# Fitting a nanobody to phosphoribosylglycinamide formyltransferase

The surface covered by this nanobody consisted mostly of loops, with methionine, leucine and valine side chains lying among polar and charged neighbours. It belonged to phosphoribosylglycinamide formyltransferase from Alphaproteobacteria. Every structure and binding outcome described here was computed, not measured.

Target sequence: MATKIAVIISGEGSNLQALINACADKEFPANIVLVISNNPEANGLKKADAAGIQREIIYEDRHSTRESFDEEMTDYMKSAGIDLICLAGFMRLFSPKFVNDWQDKIINIHPSLLPAFKGLNVHSRVLKMGTMFSGCTVHFVRPDVDDGPILIQSVVPVLPNDSKETLGARVLAQEHIIYPMAVRWIAENRVKVVSCHTEIQGSIKQPHSVINPYENS

Starting nanobody: QVQLVESGGGLVQAGGSLRLSCAASESLDDSYTVGWFRQAPGPEREFVATIVFDGNIKYYRNSVKGRFTISRDNAKNTVYLQMNNMKPEDTAVYYCAAREGYFTNEPKDYAYWGQGTQVTVSS

Predicted complex (target, then binder):
């Protein structure tokens, strides 16, 4: 049986589209069966509609606590039989109860090489700090924001004259590659969470070291 | 240490308008979320409006939707709350609050608070 995914958004949903595209392959072991937004104006809702995926809006003004919001979300996901929760630009804190109830069933993609540059405004902060590498990270969600066992990371160089837009686009391209990979591994039952990190089963290889800036001898 | 200073409160007749300002002591980059909260007589501060700087995403309490608008002026390091068509139920002390990170409508999640500005709507 294919893994049933919920994707949770607040905005554009470009990672939602990447997951939709991956799930269109009949050999991909997961299906998106639900999209939830806390923002009724999220463009990602249009992407769900175009793909024929059930979508729900949970309105912030109907809830005075994180727990109440998260309970409505859980009700939708349990009703849909959700096995895995994928965050795609979700801009809201979870209650600790929600994270614990769905322990090791929530993954997120963050546009930095965690644990560096947690939080918002990543690309601008990377450029200001002068780091020579950036990238993205898929990780399990734990109660602390951007802090949980890492499944996969992709590295990109920071190039001369990058803007937050050009760096962001380079990182986003890698997000669209590694997020479906992480979902596939989970759906294939290849991921084991061991304390603070993960073990990926199967034929997995590691890269060579990378140097930036590079000079040919 | 971020310091926040509200201004623009006062007395207004029902149906009138006020604009609240929240000036920050230092530049707040796009890692910040800024919100307006209010406290009428009673123990709880309630969420009014929030702007997540990254992506310029705005959230509003239902009772103020369509009447209030939150906005940011980066050059002035200031967040505004434009309050139109005000009602007596909007009477409260209004607080500006800031945090680094994602949206939340819970006051306990905000690290920095202004001293508050009184808004009174007469009928």
């Amino acid at each position: 049986m294919a893994t049933k995914i919920a994707v949770i958004i607040s905005g554009e949903g470009s990672n939602l589209q990447a997951l939709i595209n991956a799930c269109a392959d009949k050999e991909f072991p997961a299906n998106i069966v639900l999209v939830i937004s806390n923002n009724p104006e999220a463009n990602g809702l249009k992407k769900a509609d175009a793909a024929g995926i059930q979508r729900e809006i949970i309105y912030e003004d109907r809830h005075s606590t994180r727990e109440s919001f998260d309970e409505e979300m859980t009700d939708y996901m349990k009703s849909a039989g959700i096995d895995l929760i994928c965050l795609a630009g979700f801009m809201r804190l979870f209650s600790p109860k929600f994270v614990n109830d769905w322990q090791d069933k929530i993954i997120n993609i963050h546009p930095s090489l965690l644990p560096a540059f947690k939080g918002l405004n990543v690309h601008s902060r990377v450029l200001k700090m002068g780091t020579m590498f950036s990238g993205c990270t898929v990780h399990f969600v734990r109660p602390d924001v951007d802090d949980g066992p890492i499944l996969i990371q992709s590295v990109v160089p920071v190039l001369p004259n990058d803007s937050k837009e050009t760096l962001g686009a380079r990182v986003l391209a890698q997000e669209h590659i590694i997020y479906p990979m992480a979902v596939r591994w989970i759906a294939e039952n290849r991921v084991k969470v061991v304390s603070c990190h993960t073990e990926i089963q199967g034929s997995i290889k590691q890269p060579h070291s990378v140097i930036n800036p590079y000079e040919n001898s | 240490q971020v310091q926040l200073v509200e201004s623009g409160g006062g007395l207004v007749q029902a149906g009138g308008s006020l604009r609240l300002s929240c000036a920050a002591s230092e530049s707040l980059d796009d890692s910040y979320t800024v919100g307006w909260f209010r406290q009428a007589p009673g123990p709880e501060r309630e969420f009014v409006a929030t702007i997540v700087f990254d992506g310029n995403i705005k959230y509003y309490r239902n009772s103020v939707k369509g009447r209030f608008t939150i906005s940011r002026d980066n050059a002035k390091n200031t967040v505004y709350l434009q309050m139109n068509n005000m009602k007596p139920e909007d009477t409260a002390v209004y607080y500006c609050a800031a945090r680094e990170g994602y949206f939340t409508n819970e006051p306990k999640d905000y690290a920095y608070w202004g001293q508050g500005t009184q808004v009174t709507v007469s009928s």

Residues are numbered sequentially along each chain. Each design changed the template, meaning the best nanobody up to that point.

## The contacts of the three CDR loops

The change p.Asp30Leu replaced a CDR1 aspartate that rested against target Asn121. The design was predicted to underperform the template by a wide margin. No reliable bound arrangement emerged, although the loss suggested that leucine suited this polar site poorly.

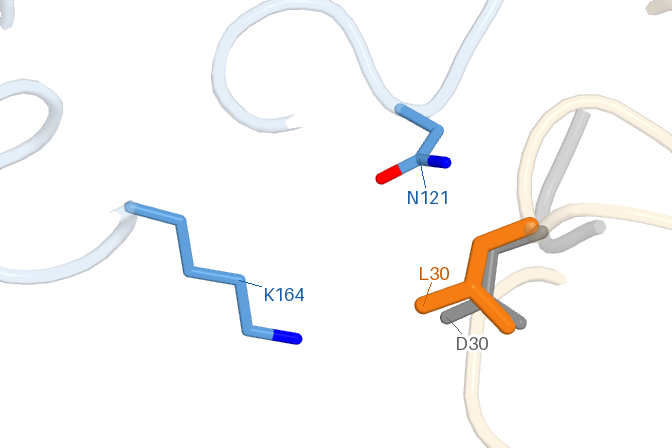
The p.Asp30Leu change beside target Asn121 and Lys164, with the old side chain gray, the new one orange and target residues blue. The close-ups each come from a single predicted structure, whose polar contacts are dashed; only those that persist from model to model count as bonds in the text.

In p.Asp29Leu/p.Asp54Ser, Asp29 of CDR1 had only grazed target Asn121, while Asp54 of CDR2 had hydrogen-bonded to that residue's backbone and touched target Leu120. Predicted binding was sharply down. The nanobody could not be placed with confidence, and neither change could be blamed alone.

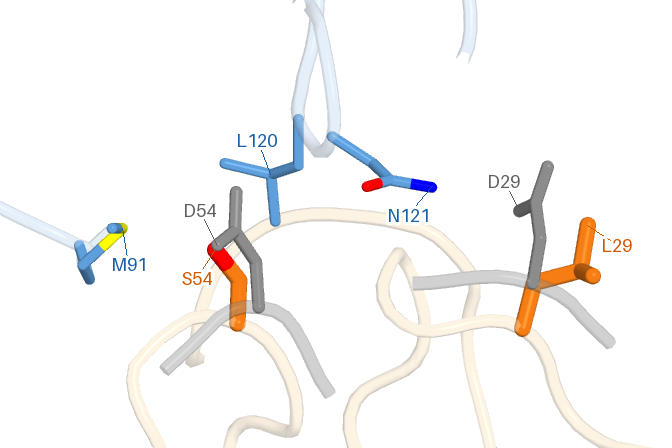
The p.Asp29Leu/p.Asp54Ser changes with target Met91, Leu120 and Asn121.

In CDR3, p.Lys108Ser removed a positive charge near target Arg66. The modelled variant seemed to bind about as strongly as the template, which was retained. Serine found no steady partner, and binder Asn62 stopped packing against target Asp61. Any repulsion relieved was probably minor or offset.

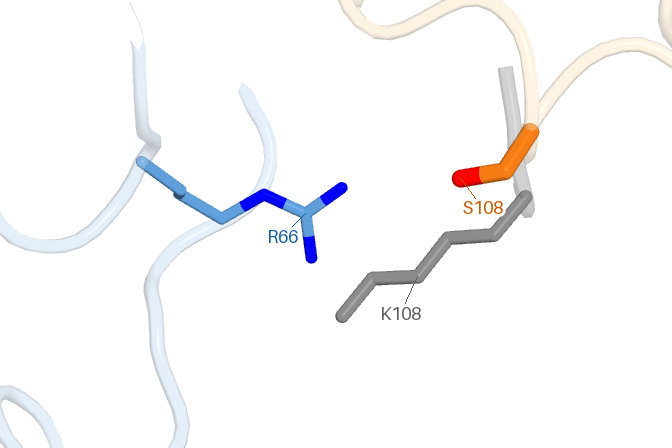
The p.Lys108Ser change beside target Arg66.

The change p.Tyr102Ser removed a CDR3 ring that touched target Met91, Arg92, Leu120 and Val145 and hydrogen-bonded to Asp146. It was expected to leave the complex about as stable, and was not adopted. Serine kept only target Met91. Binder Tyr59 gained a hydrogen bond to target Ser10, while binder Glu106 left target Thr65. Despite its many neighbours, the ring appeared dispensable here.

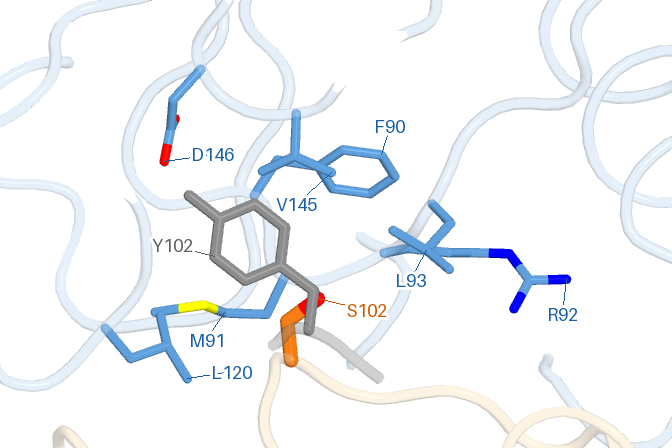
The p.Tyr102Ser change among target Met91, Arg92, Leu120, Val145 and Asp146.

The CDR3 pair p.Gly101Leu/p.Asp109Gly replaced a glycine that brushed target Leu120 and an aspartate salt-bridged to target Arg66. In the prediction, this design fell far short of the template and had no dependable pose. The missing bridge or an altered loop shape might have been responsible.

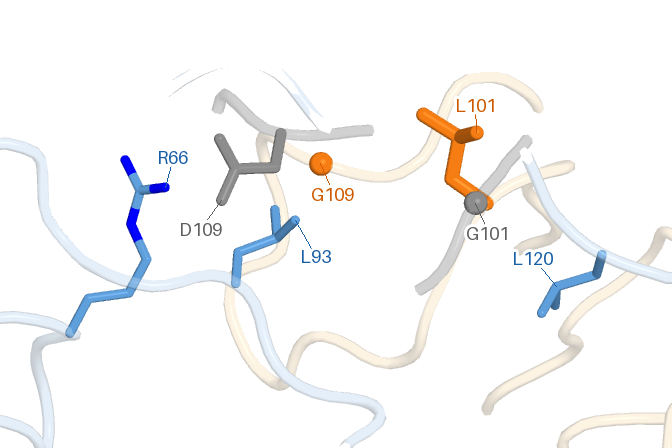
The p.Gly101Leu/p.Asp109Gly changes with target Arg66, Leu93 and Leu120.

The same positions, by target Leu120 and Arg66, received charged residues in p.Gly101Lys/p.Asp109Glu. Computed binding was down. Lys101 hardly reached target Leu120, Glu109 made no lasting contact, and binder Glu106 lost its hold on target Thr65 and Arg66. New contacts with target Asn39, Pro40 and Met91 suggested a shifted pose. Keeping the negative charge had not sufficed to keep the bridge.

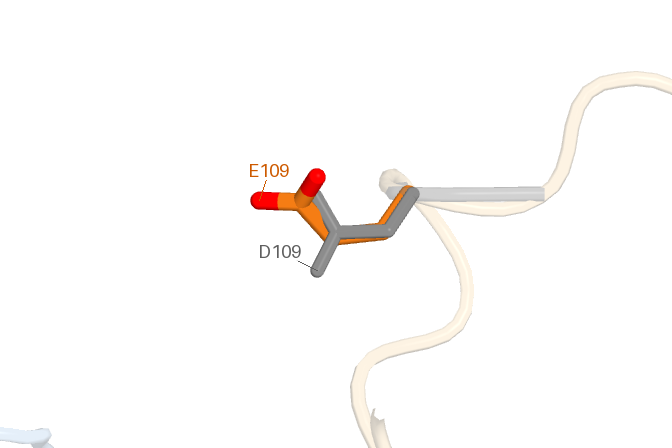
The p.Asp109Glu change, with the old binder superimposed on the new pose.

## CDR2 and the surface around target Asn39 and Met91

The change p.Tyr59Val shortened a CDR2 residue that lay against target Asn38 and hydrogen-bonded to it. The modelled variant seemed to bind more strongly, and it became the template. Val59 touched target Asn39 instead, and the backbone of binder Lys58 bonded to the same residue. Binder Phe47 and Ile57 reached target Glu60 and Ser10, respectively, although binder Asn62 left target Asp61. The smaller side chain may have let its neighbours settle closer.

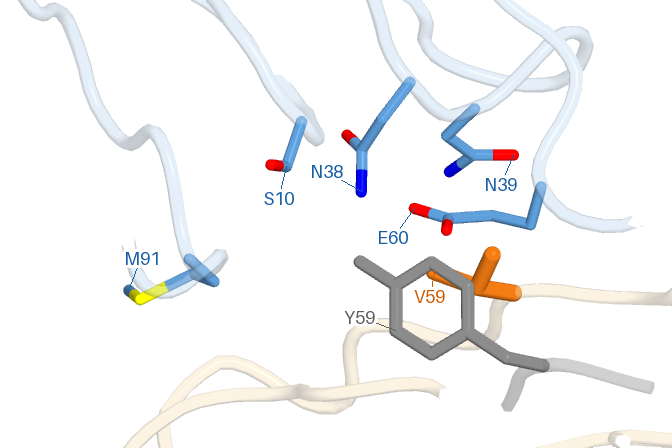
The p.Tyr59Val change with target Ser10, Asn38, Asn39 and Glu60.

In p.Asp54Ile/p.Tyr102Leu, the aspartate had engaged target Leu120 and Asn121, and the tyrosine target Met91, Leu93, Leu120 and Val145. The pair was expected to weaken the complex greatly. Both new side chains touched target Met91 and Leu120, but the hydrogen bond to Asn121 and the contacts with Asn39 vanished. Hydrophobic packing apparently could not compensate.

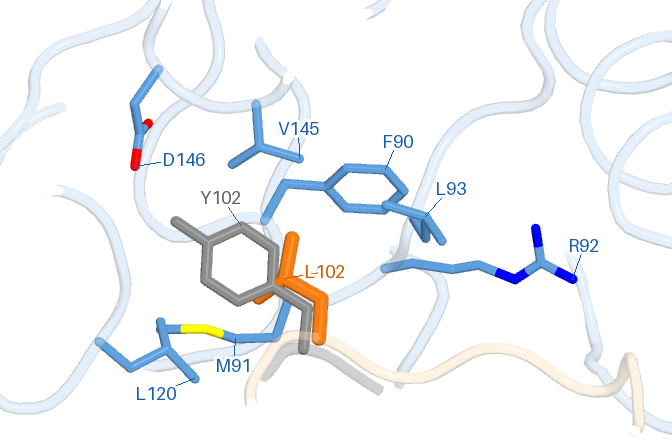
The p.Tyr102Leu change among target Met91, Arg92, Leu93 and Leu120.

The design p.Ile57Leu/p.Val59Ile/p.Asn105Thr spanned CDR2 and CDR3. Ile57 had touched target Ser10 and Met91, Val59 had touched target Asn39, and Asn105 had hydrogen-bonded to target Glu60, His63 and Arg92. It was predicted to outperform the template, and all three changes were carried forward. Leu57 and Ile59 kept the same partners, Thr105 simply rested on target Glu60, and binder Lys58 lost its backbone bond. Better shape fit may have outweighed the lost hydrogen bonds, but the contacts alone did not explain the gain.

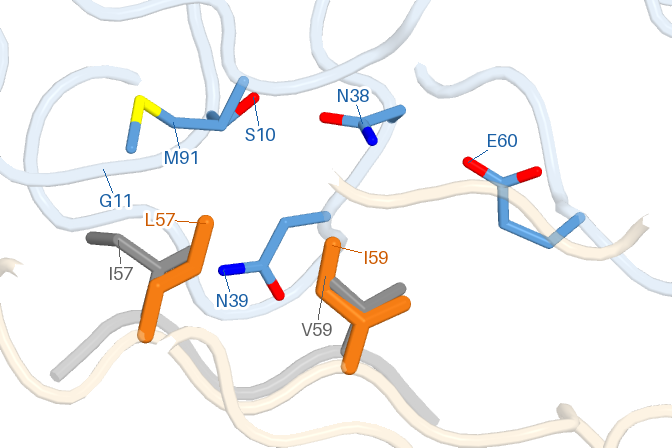
The p.Ile57Leu/p.Val59Ile changes with target Ser10, Asn39 and Met91.

On its own, p.Asp54Ala trimmed the side chain that met target Leu120 and the Asn121 backbone. Predicted binding was steeply down. Alanine still touched target Leu120 but made no hydrogen bond, implying that the carboxylate's polarity or charge mattered.

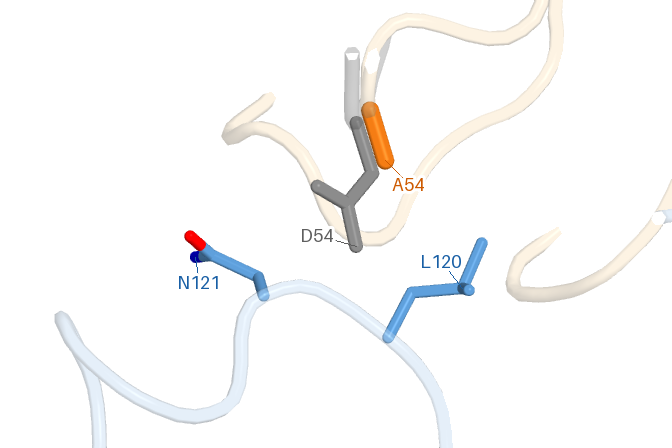
The p.Asp54Ala change beside target Leu120 and Asn121.

In p.Val52Ile/p.Gly55Lys, both in CDR2, the valine had only skimmed target Met91 and Leu120, and the glycine had lacked a steady partner. The variant appeared to bind more strongly in the model and became the template. Ile52 packed against target Met91, which Lys55 just brushed. In the binder framework, Arg61 gained a salt bridge and Ser63 a backbone hydrogen bond, both to target Asp61. The larger isoleucine plausibly filled a gap, though neither change was tested alone.

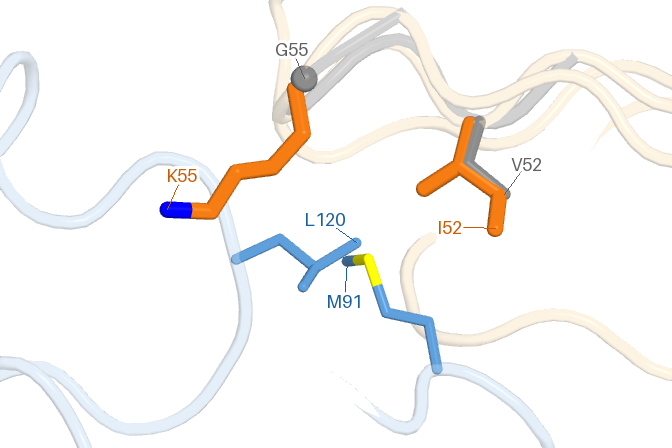
The p.Val52Ile/p.Gly55Lys changes beside target Met91 and Leu120.

## The loops facing target Leu120, Arg66 and Glu60

The design p.Asp54Glu/p.Arg99Lys/p.Gly101Ser altered an aspartate that now only rested on target Leu120, along with CDR3 residues that grazed target Leu93 and Leu120. It was expected to weaken the complex. Glu54 touched target Met91 and bonded to the Asn121 backbone, but the bridge to target Asp61 broke and binder Glu106 approached the like-charged target Glu67. These electrostatic costs may have outweighed the hydrogen bond.

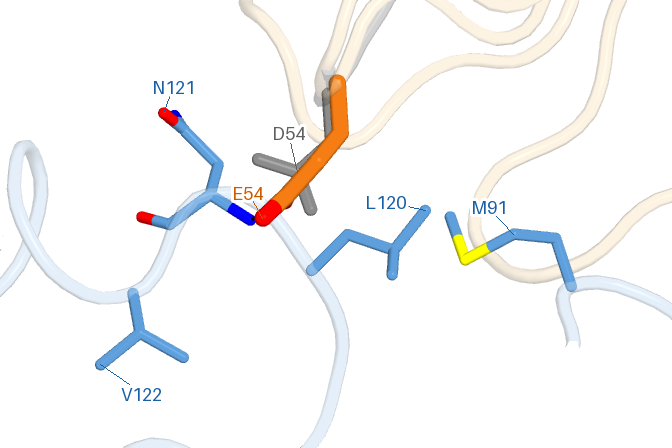
The p.Asp54Glu change with target Met91, Leu120, Asn121 and Val122.

In p.Asp29Ser/p.Ser31Asp/p.Asp109Lys, both CDR1 residues had lightly touched target Asn121, with Ser31 also near target Leu120 and Arg125. Asp109 had paired with target Arg66. The design was predicted to underperform the template. Asp31 gained a salt bridge to target Arg125, but Lys109 faced the positive target Arg66, and the bridge to target Asp61 was lost. Charge reversal was a likely, though unisolated, cause.

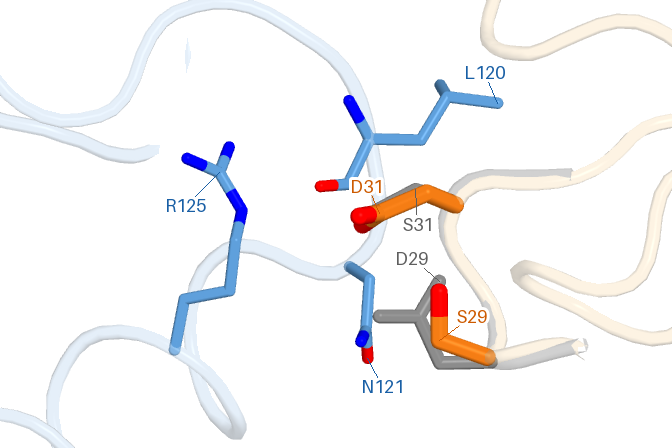
The p.Asp29Ser/p.Ser31Asp changes with target Leu120, Asn121 and Arg125.

The pair p.Tyr102Gln/p.Asp109Ala replaced the ring lying on target Met91, Leu93, Leu120 and Val145, and the partner of target Arg66. Computed binding was down. Gln102 retained target Met91 and Leu93, while Ala109 had no stable contact. Since serine had been tolerated at position 102 in an earlier template, the lost salt bridge seemed the likelier cause.

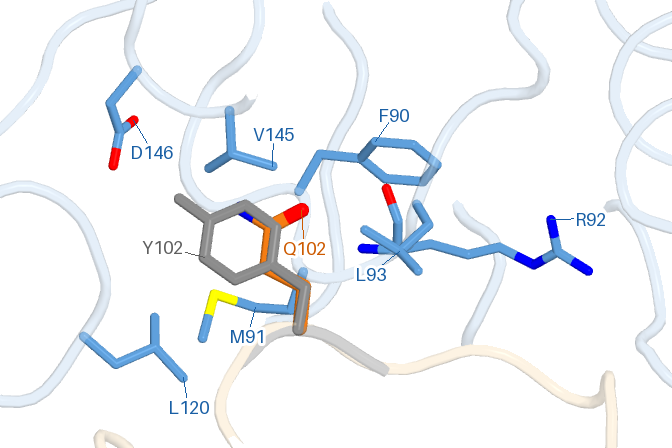
The p.Tyr102Gln change among target Met91, Leu93, Leu120 and Val145.

In p.Asp54Leu/p.Phe103Trp, the aspartate had touched target Leu120. The CDR3 phenylalanine had lain against target Glu60 and Arg92, its backbone bonded to those of target Met91 and Leu93. The modelled variant seemed to bind far less strongly than the template. Both positions kept their contacts, but binder Leu57 left target Met91 and the bridge to target Asp61 broke. Losing Asp54 could have sufficed, so tryptophan's effect remained uncertain.

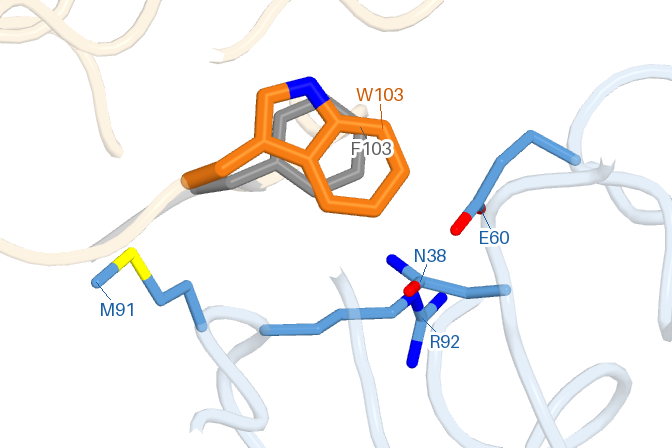
The p.Phe103Trp change with target Asn38, Glu60, Met91 and Arg92.

The design p.Ser31Ala/p.Ile52Thr/p.Thr105Val changed a serine loosely adjoining target Leu120, Asn121 and Arg125, an isoleucine on target Met91 and a threonine on target Glu60. It was expected to weaken the complex severely. The new residues touched target Leu120, Met91 and Glu60, respectively, yet the bonds from binder Arg61 and Ser63 to target Asp61 disappeared, and binder Phe103 left target Arg92. Altered polarity may have shifted the nanobody, but no single change could be blamed.

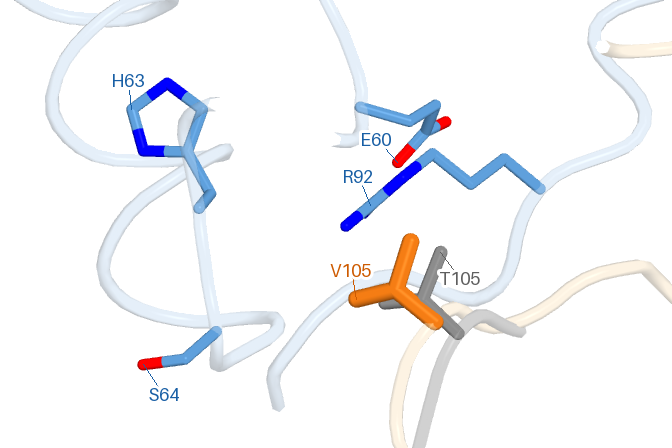
The p.Thr105Val change with target Glu60, His63, Ser64 and Arg92.

## The whole interface

The best design carried p.Val52Ile/p.Gly55Lys/p.Ile57Leu/p.Tyr59Ile/p.Asn105Thr. Its interface was modelled with confidence, and its predicted binding was far better than that of the starting nanobody.

Its sequence: QVQLVESGGGLVQAGGSLRLSCAASESLDDSYTVGWFRQAPGPEREFVATIIFDKNLKIYRNSVKGRFTISRDNAKNTVYLQMNNMKPEDTAVYYCAAREGYFTTEPKDYAYWGQGTQVTVSS

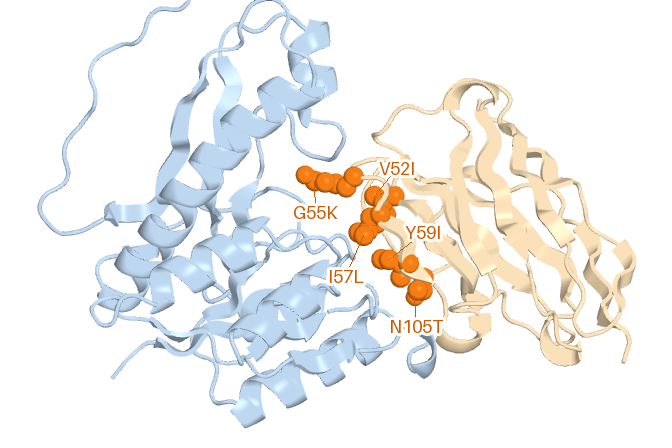
The whole complex, with the target pale blue, the binder pale orange and side chains that differ from the start as orange spheres.

The predictions favored aliphatic side chains at binder positions 52, 57 and 59, facing target Met91, Ser10 and Asn39. In the favored CDR3, Phe103 paired its backbone with target Met91 and Leu93, and Thr105 rested on target Glu60, whereas position 102 had tolerated a much smaller residue. Complementary charges surrounded this core: binder Asp30 met target Lys164, binder Arg61 met target Asp61, and binder Glu106 and Asp109 met target Arg66.

The clearest changes to avoid were leucine at binder position 30 and the loss of Asp54, each very costly in the predictions even as a lone change. Every design that replaced binder Asp109 also fared worse, though always alongside other changes, so the predictions favored keeping aspartate at all three positions.